Researcher: The target is a SuhB-like protein from Nautiliaceae: MNNLSTHFVDAALCSSLKIIRALYEELNLFEEKGIGFGGDRSLNIDLIAERILVEKLSEFGNILSEEAGFIDNGKDKTIIIDPIDGSYNVSNNIPYFGTSIYLEDTVSVVVNLSNGDYFIRDENGKKFDNLFRKPFHATFRHDVILFEKAYQNPDIVKKLNDNGLKFRAPGALSLSLSYGESSKAVIYKGEIREFDIAAAKFYNKDCFWHFEDDLIVMSPKYEYLEKVVNIIKG

The starting binder is a nanobody: QVQLQESGGGLVQAGGSLRLSCAASGSSLSNSQVGWYRQAPGKQREFVAISNTQESGVAGSVKGRFTISRDNAKNTVYLQMNSLEPEDTAVYYCNVLEGVRLYWGQGTQVTVSA

Co-folded model of the target and the binder:
């Protein structure tokens, strides 16, 4: 049993519950508060989520945050966080947004803050569960691609459609990469930032990945990865 | 910094076999995704084989003929190529995915004569 991993996961999930509570209790959640370290605008909810995570997680490592940048806590390991993945969704009442938490080389925690699903990996393996209810477990069909930034990539959209491949562009990359284990594939084309992918990459390191300058494709099956990459590059 | 060295290419007659090797330094392959790609003259580089920590696979065009394997003690990945055809003629590259970066070897030439 690894007490560090268990305590880290407990702190991450506790933080996530506090962030969810803040969605129901705070006023002015979606006021703009400037530009974060990662270059995106910050909403008040982003800063609230960051504060909650920093408070609970600082005992486990230094923190590299999409909002504040590097926070030196005098530790040997770094925690990479994206406090709110999908801020545009939550501020427009679209229920697909989450938090992404990665303890360097040790533990990943991704939480879908809209429904309570969570994705954890540590040295003992991966776990998909839910904060509030029994998780939805099934033998999924893997029929749908999750394509983040699809609107910026009309040529890829056309190629997928011409090959009869259905997709959704749900709007939160870390969630889409996490749910990718039950999808046909995940596609992202755009600027690749560590905050956006580190936790999901660790969670799904047993999936198949294609990284190229500004392109990510991942799939639980190599045949799907091969097909999708060939279609994109063809 | 990951460095990769391919070997085992050469000239072989159709129907023959070759075994390509990819030796890695600067990273342990036991926890990495590794792959083989090939590029024929005038064509785009195409997928041949991939292996991660749980399973391996090959492209449909080489299924039943090519196999990817690892030797973690030697930090080396292999591509066993059987029943070679002239269409398999290409420069073969291995790669390793470490973190978010994909590292490539220099390539080894495979030529299959009729």
């Amino acid at each position: 049993m690894n007490n560090l991993s268990t305590h880290f996961v407990d702190a991450a999930l506790c933080s996530s519950l506090k962030i969810i509570r803040a969605l129901y209790e705070e006023l002015n959640l979606f006021e703009e508060k400037g530009i974060g370290f990662g270059g995106d605008r910050s909403l008040n909810i982003d800063l609230i989520a960051e504060r909650i995570l920093v408070e609970k997680l600082s005992e486990f490592g230094n923190i590299l945050s999409e909002e504040a940048g590097f926070i030196d806590n005098g530790k040997d390991k770094t925690i990479i966080i994206d406090p709110i993945d999908g801020s545009y969704n939550v501020s427009n009442n679209i229920p697909y947004f989450g938090t992404s938490i990665y303890l360097e080389d040790t533990v990943s925690v991704v939480v879908n803050l809209s429904n309570g699903d969570y994705f954890i990996r540590d040295e003992n393996g991966k776990k998909f569960d839910n904060l509030f209810r029994k998780p939805f477990h099934a033998t999924f069909r893997h029929d749908v691609i999750l394509f983040e930034k699809a609107y910026q990539n009309p040529d890829i959209v056309k190629k997928l459609n011409d090959n009869g491949l259905k997709f959704r562009a749900p709007g939160a990359l870390s969630l889409s990469l996490s749910y990718g284990e039950s999808s046909k594939a995940v596609i992202y084309k755009g600027e690749i930032r560590e905050f956006d992918i580190a936790a999901a990459k660790f969670y799904n390191k047993d999936c198949f990945w294609h990284f190229e300058d500004d392109l990510i494709v991942m799939s639980p099956k190599y045949e799907y990865l091969e097909k999708v990459v060939n279609i994109i590059k063809g | 910094q990951v460095q990769l060295q391919e070997s085992g290419g050469g000239l072989v007659q159709a129907g023959g076999s070759l075994r390509l090797s990819c030796a890695a330094s600067g990273s342990s392959l036991s926890n990495s995704q590794v792959g083989w790609y090939r590029q024929a003259p005038g064509k785009q580089r195409e997928f041949v084989a991939i292996s991660n920590t749980q399973e391996s696979g090959v492209a449909g065009s080489v299924k039943g003929r090519f196999t990817i394997s690892r030797d973690n003690a030697k930090n080396t990945v292999y591509l066993q190529m059987n029943s070679l055809e002239p269409e398999d003629t290409a420069v073969y590259y291995c790669n390793v995915l470490e973190g978010v970066r994909l590292y490539w070897g220099q390539g080894t030439q495979v030529t299959v004569s009729a």

Where do they meet?

Modeller: The site centers on a target strand, F208 to E212, flanked by a loop carrying K205 and D206 and helices carrying I197, K201 and Y222. Binder Q33 in CDR1 hydrogen-bonds to the strand's backbone, CDR2 covers target D206 and F208, and CDR3 lies against target F211. Numbering is sequential along each chain, with no antibody scheme. Every structure here is modeled, and every outcome is predicted from those structures rather than measured.

Researcher: What does V100A do in CDR3?

Modeller: It comes out level in the prediction, so the starting design remains the template we build on. Valine rests against target I197 and F211, while alanine sits by target Y102, A198 and K201, its backbone hydrogen-bonding to K201. The gains may offset the losses.

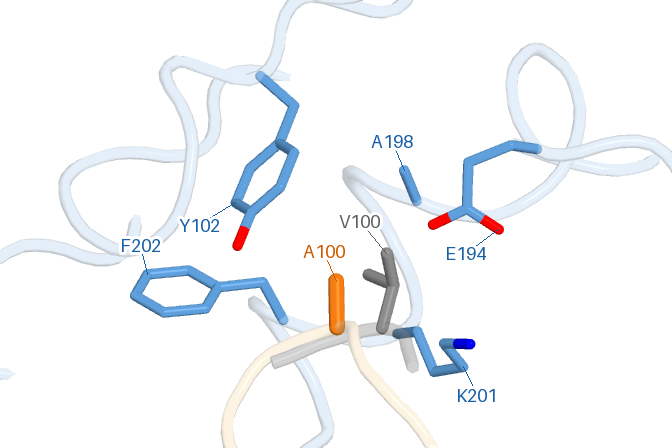
V100A near target Y102, A198 and K201, with the old binder laid onto the new pose, the old side chain gray, the new one orange and target residues blue. Here and below, any dashes link polar atoms that lie close in one sampled model; the discussion ignores those that don't recur across predictions.

Researcher: And S32E/E55D, across CDR1 and CDR2?

Modeller: That variant is strongly favored by the calculation and becomes the template. Binder position 32 has no consistent partner before or after, and the shorter acid at 55 still meets target F208. Elsewhere, the backbones of binder R45 and A59 gain hydrogen bonds to target K233 and Y222, while binder F47 leaves target E226. The nanobody may settle better overall, but neither swap can take the credit alone.

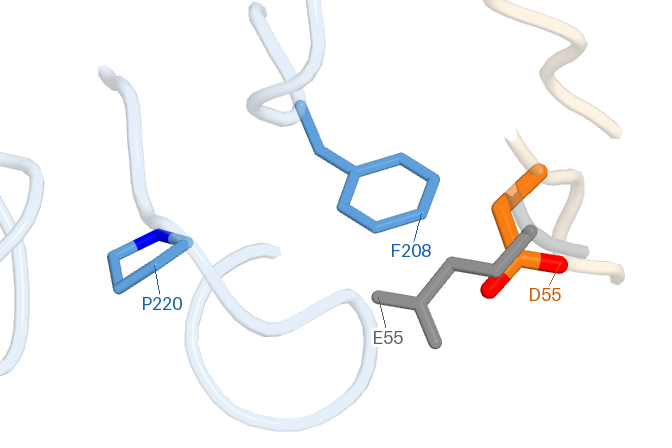
E55D beside target F208 and P220.

Researcher: What about Q33T/D55E/L97F?

Modeller: It falls far behind in the prediction. In the template, binder Q33 bonds to the target W209 backbone, D55 meets target F208, and L97 lies against target K201, W209 and F211. The variant cannot be placed reliably, so its contacts offer no explanation.

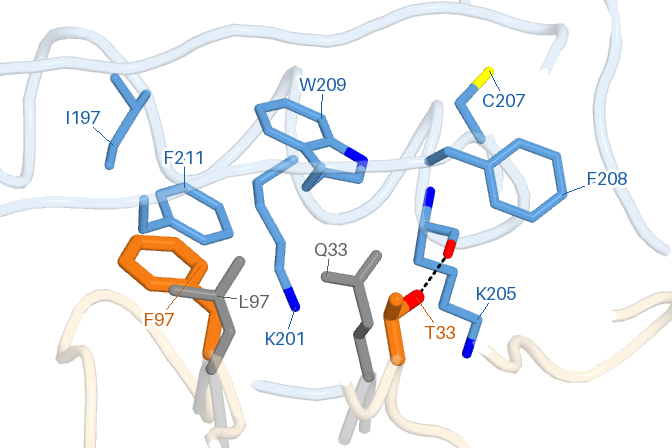
L97F and Q33T with target K201, W209 and F211.

Researcher: How does S56V fare in CDR2?

Modeller: It is predicted to improve binding and joins the template. Serine and valine both only graze target F208. A nonpolar side chain may suit that aromatic neighbor, but the contacts show no clear cause.

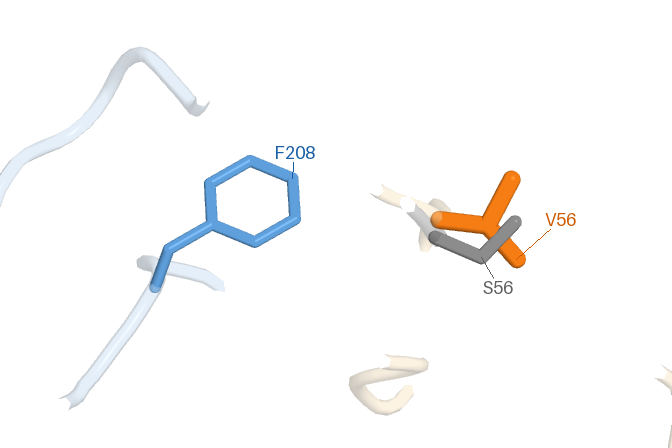
S56V next to target F208.

Researcher: What happens with I50G/G57T/L102F?

Modeller: The calculation strongly disfavors it, and no dependable arrangement emerges. Binder I50 normally covers target F208 and Y222, with G57 at their edge, while binder L102 leans on target F211. Glycine at 50 removes a hydrophobic side chain from that aromatic patch, a plausible cost that cannot be separated from the other swaps.

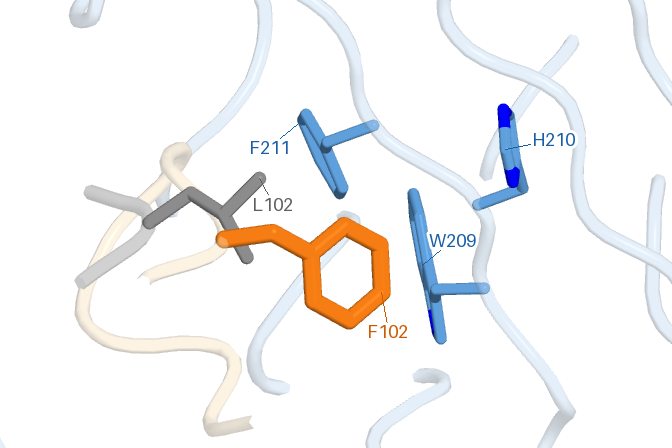
L102F with target W209, H210 and F211.

Researcher: And Q33N alone?

Modeller: It is predicted to impair binding severely. The shorter amide keeps the packing and backbone hydrogen bond at target W209 and adds a bond to the target K205 backbone. Binder N31 and E32 also engage target K205 and K201, while framework F47 trades target H210, L225 and V229 for Y222. The nanobody seems to shift, but these contacts alone don't explain the drop.

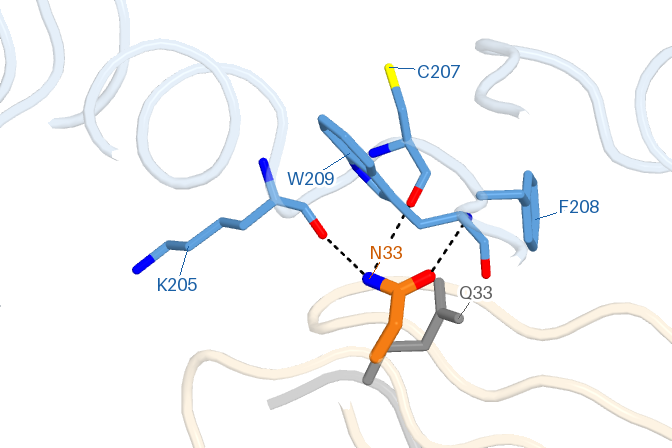
Q33N with target K205, C207, F208 and W209.

Researcher: What do the larger side chains of Q54R/G57F do?

Modeller: They leave the variant far behind in the prediction. Glutamine simply rests on target D206, whereas arginine adds a salt bridge and a bond to its backbone. Phenylalanine presses on target Y222 and E223, where glycine made little contact. However, binder R45 loses its bond to target K233, and F47 leaves target H210 and L225. The added bulk may disturb the wider fit.

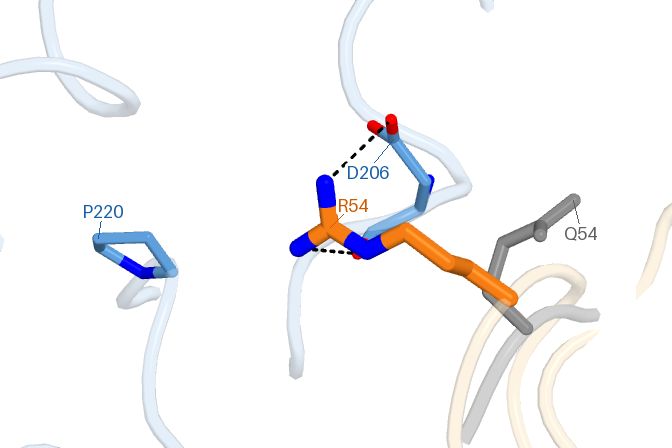
Q54R with target D206 and P220.

Researcher: How does V100A fare on the current template?

Modeller: Here it is disfavored by the calculation. Valine now contacts target E194, I197, A198 and F211, while alanine reaches only R193 and E194. Giving up that hydrophobic packing probably costs something in this background.

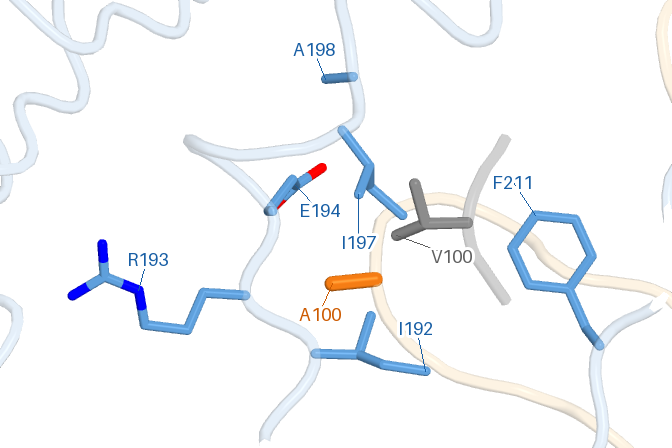
V100A with target R193, E194, I197, A198 and F211.

Researcher: And G57F/V58M?

Modeller: Predicted binding is much worse, with no trustworthy placement. The original residues only skim the target around F208, Y222 and E226. Each variant replacing binder G57 has fared badly, suggesting a need for glycine's size or flexibility, though none changes it alone.

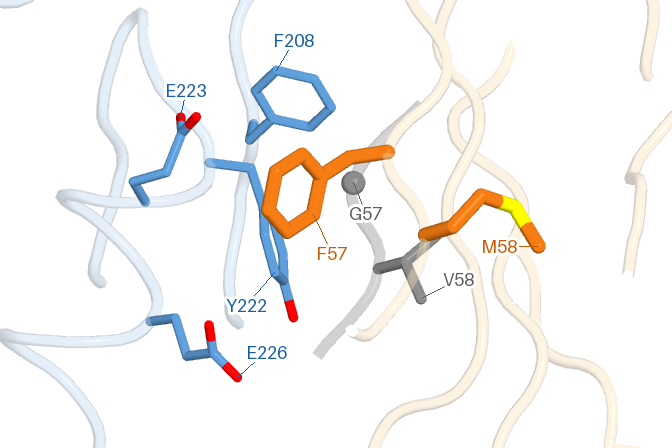
G57F and V58M with target F208, Y222, E223 and E226.

Researcher: What about N52T/Q54T/V100A?

Modeller: This combination is strongly disfavored by the calculation. Binder N52 hydrogen-bonds to the backbone of target D206 and C207, and threonine packs nearby without those bonds. Binder position 54 nearly loses touch with target D206, and A100 keeps only target E194. Losing the asparagine's bonds may matter, but the swaps are confounded.

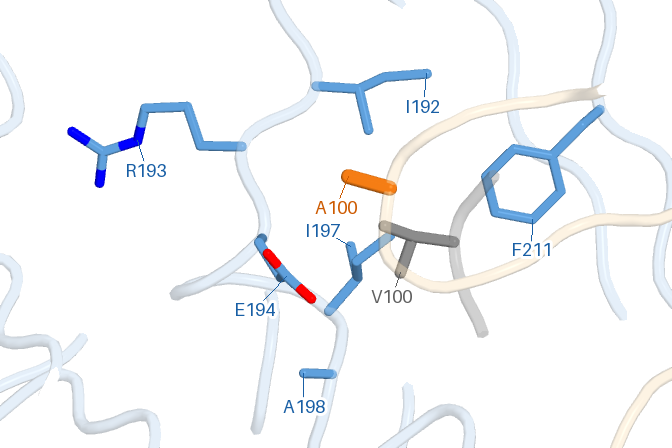
V100A with target E194, I197, A198 and F211.

Researcher: How does Q33N/T53P/L97F compare?

Modeller: It comes out far behind the template in the prediction. Binder N33 extends its backbone bonding to target K205 and C207, and proline settles against K205, which threonine only brushed. At binder position 97, phenylalanine keeps target F211 but leaves W209 for I192 and I197. The ring may fit poorly, though this variant cannot establish that.

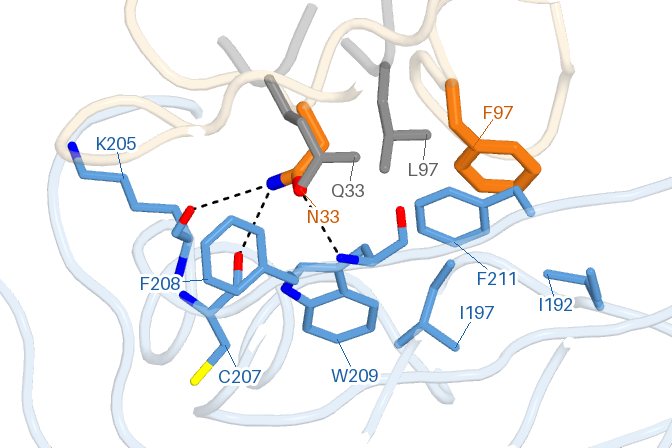
L97F and Q33N with target I192, I197, K205, W209 and F211.

Researcher: And Q33N/L97F/V100A?

Modeller: A large loss of binding is predicted. Binder N33 still holds target W209, but F97 again leaves W209 for target I192 and I197, and A100 gives up target I197, A198 and F211. Suspicion grows around L97F, since every variant carrying it has dropped sharply.

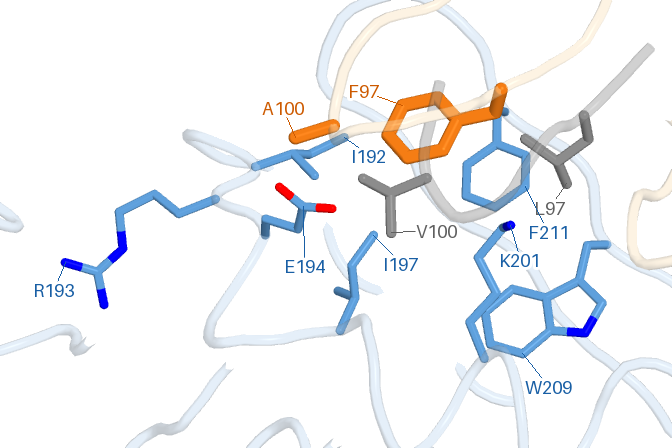
L97F and V100A with target I192, E194, I197 and F211.

Researcher: What does L97Y do by itself?

Modeller: The calculation disfavors it heavily. Tyrosine retains target K201 and F211 and gains I197, but loses W209. Binder E98 also ends up near target D105, a potentially repulsive pairing. An aromatic ring seems less suited to this space than leucine's smaller, branched side chain.

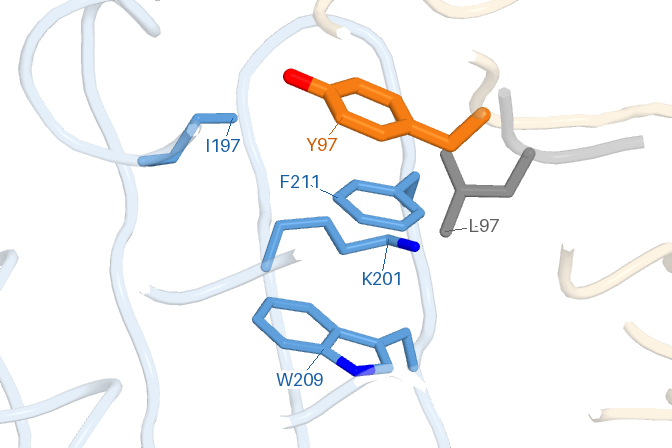
L97Y with target I197, K201, W209 and F211.

Researcher: What about Q33N/V100A together?

Modeller: The prediction is essentially unchanged, so the template stays. Binder N33 bonds to the backbone of target K205, C207 and W209, and position 100 moves from the I197 and F211 patch to target I192, R193 and E194. Each swap alone hurts this template, so the shorter side chains may accommodate the same shifted pose. This variant also differs from Q33N/L97F/V100A only at 97, which pins that loss on phenylalanine.

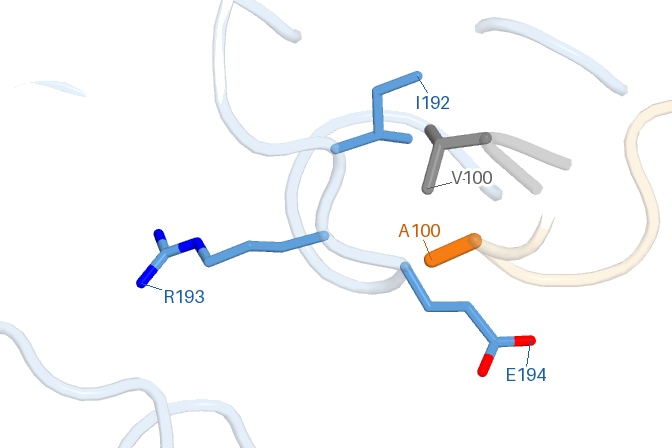
V100A with target I192, R193 and E194, the old binder laid onto the new pose.

Researcher: And Q33N/T53P/V100A?

Modeller: It comes out ahead in the prediction and becomes the template. Binder N33 and A100 make the same contacts as in Q33N/V100A, so the comparison credits T53P in this background. Proline rests on target K205, which threonine hardly reached, and may also stiffen CDR2. Binder F47 again leaves target H210, L225 and V229, so that loss alone cannot explain the earlier setbacks.

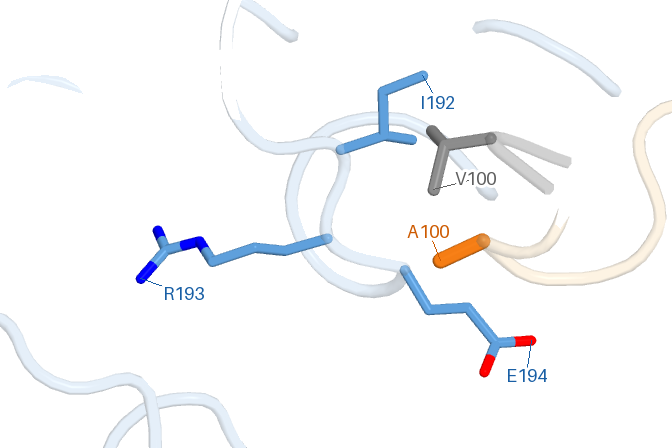
V100A beside target I192, R193 and E194, with the old binder superimposed on the new pose.

Researcher: What does N95D do in CDR3?

Modeller: It is predicted to impair binding greatly, and the complex has no reliable geometry. Binder N95 hydrogen-bonds to the target F211 backbone. Aspartate is similar in size but charged and lacks the amide's hydrogen-bond donor, which probably makes it a poor partner there.

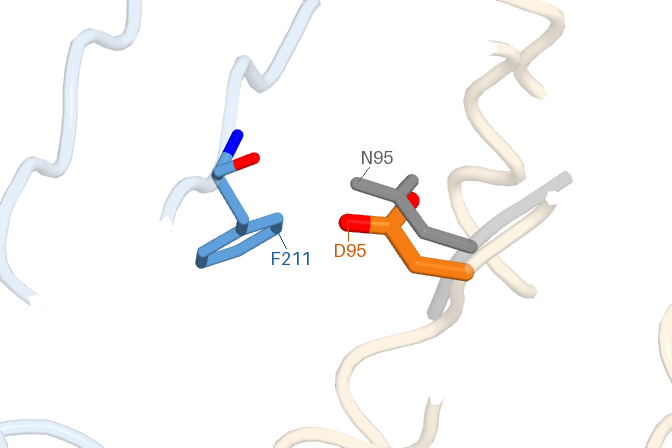
N95D beside target F211.

Researcher: Which design is best overall?

Modeller: The one carrying S32E/Q33N/T53P/E55D/S56V/V100A, which is far ahead of the start in the prediction and has a confidently modeled interface: QVQLQESGGGLVQAGGSLRLSCAASGSSLSNENVGWYRQAPGKQREFVAISNPQDVGVAGSVKGRFTISRDNAKNTVYLQMNSLEPEDTAVYYCNVLEGARLYWGQGTQVTVSA

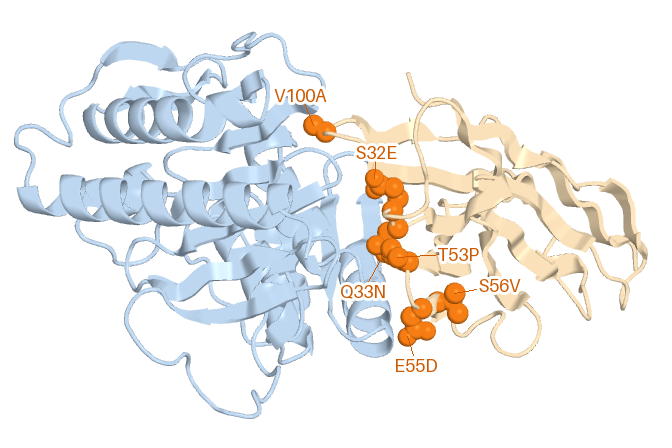
The final complex, with the target pale blue, the binder pale orange and side chains that differ from the start as orange spheres.

Researcher: What does this target want from a binder?

Modeller: The predictions favor neutral amides that hydrogen-bond to the target backbone from K205 to F211, supplied by binder N33, N52 and N95. Around them, they favor aliphatic side chains on the target's aromatics: binder I50 on F208, W209 and Y222, and binder L97 and L102 on F211. The evidence is most direct for N95 and L97. At the rim, binder E32 pairs with target K201, and framework R45 with target E212 and D213, while framework Y37 bonds to target H210 and F211, though neither framework position is varied.

In the binder, the calculation favors E32 with D55, valine at 56, and N33, P53 and A100 as a set. It argues against aromatics at 97, aspartate at 95 and shortening 33 or 100 alone, and less directly against stripping I50, replacing N52 or enlarging G57. Extra contacts do not reliably improve predicted binding, so each swap needs judging alongside the others it accompanies.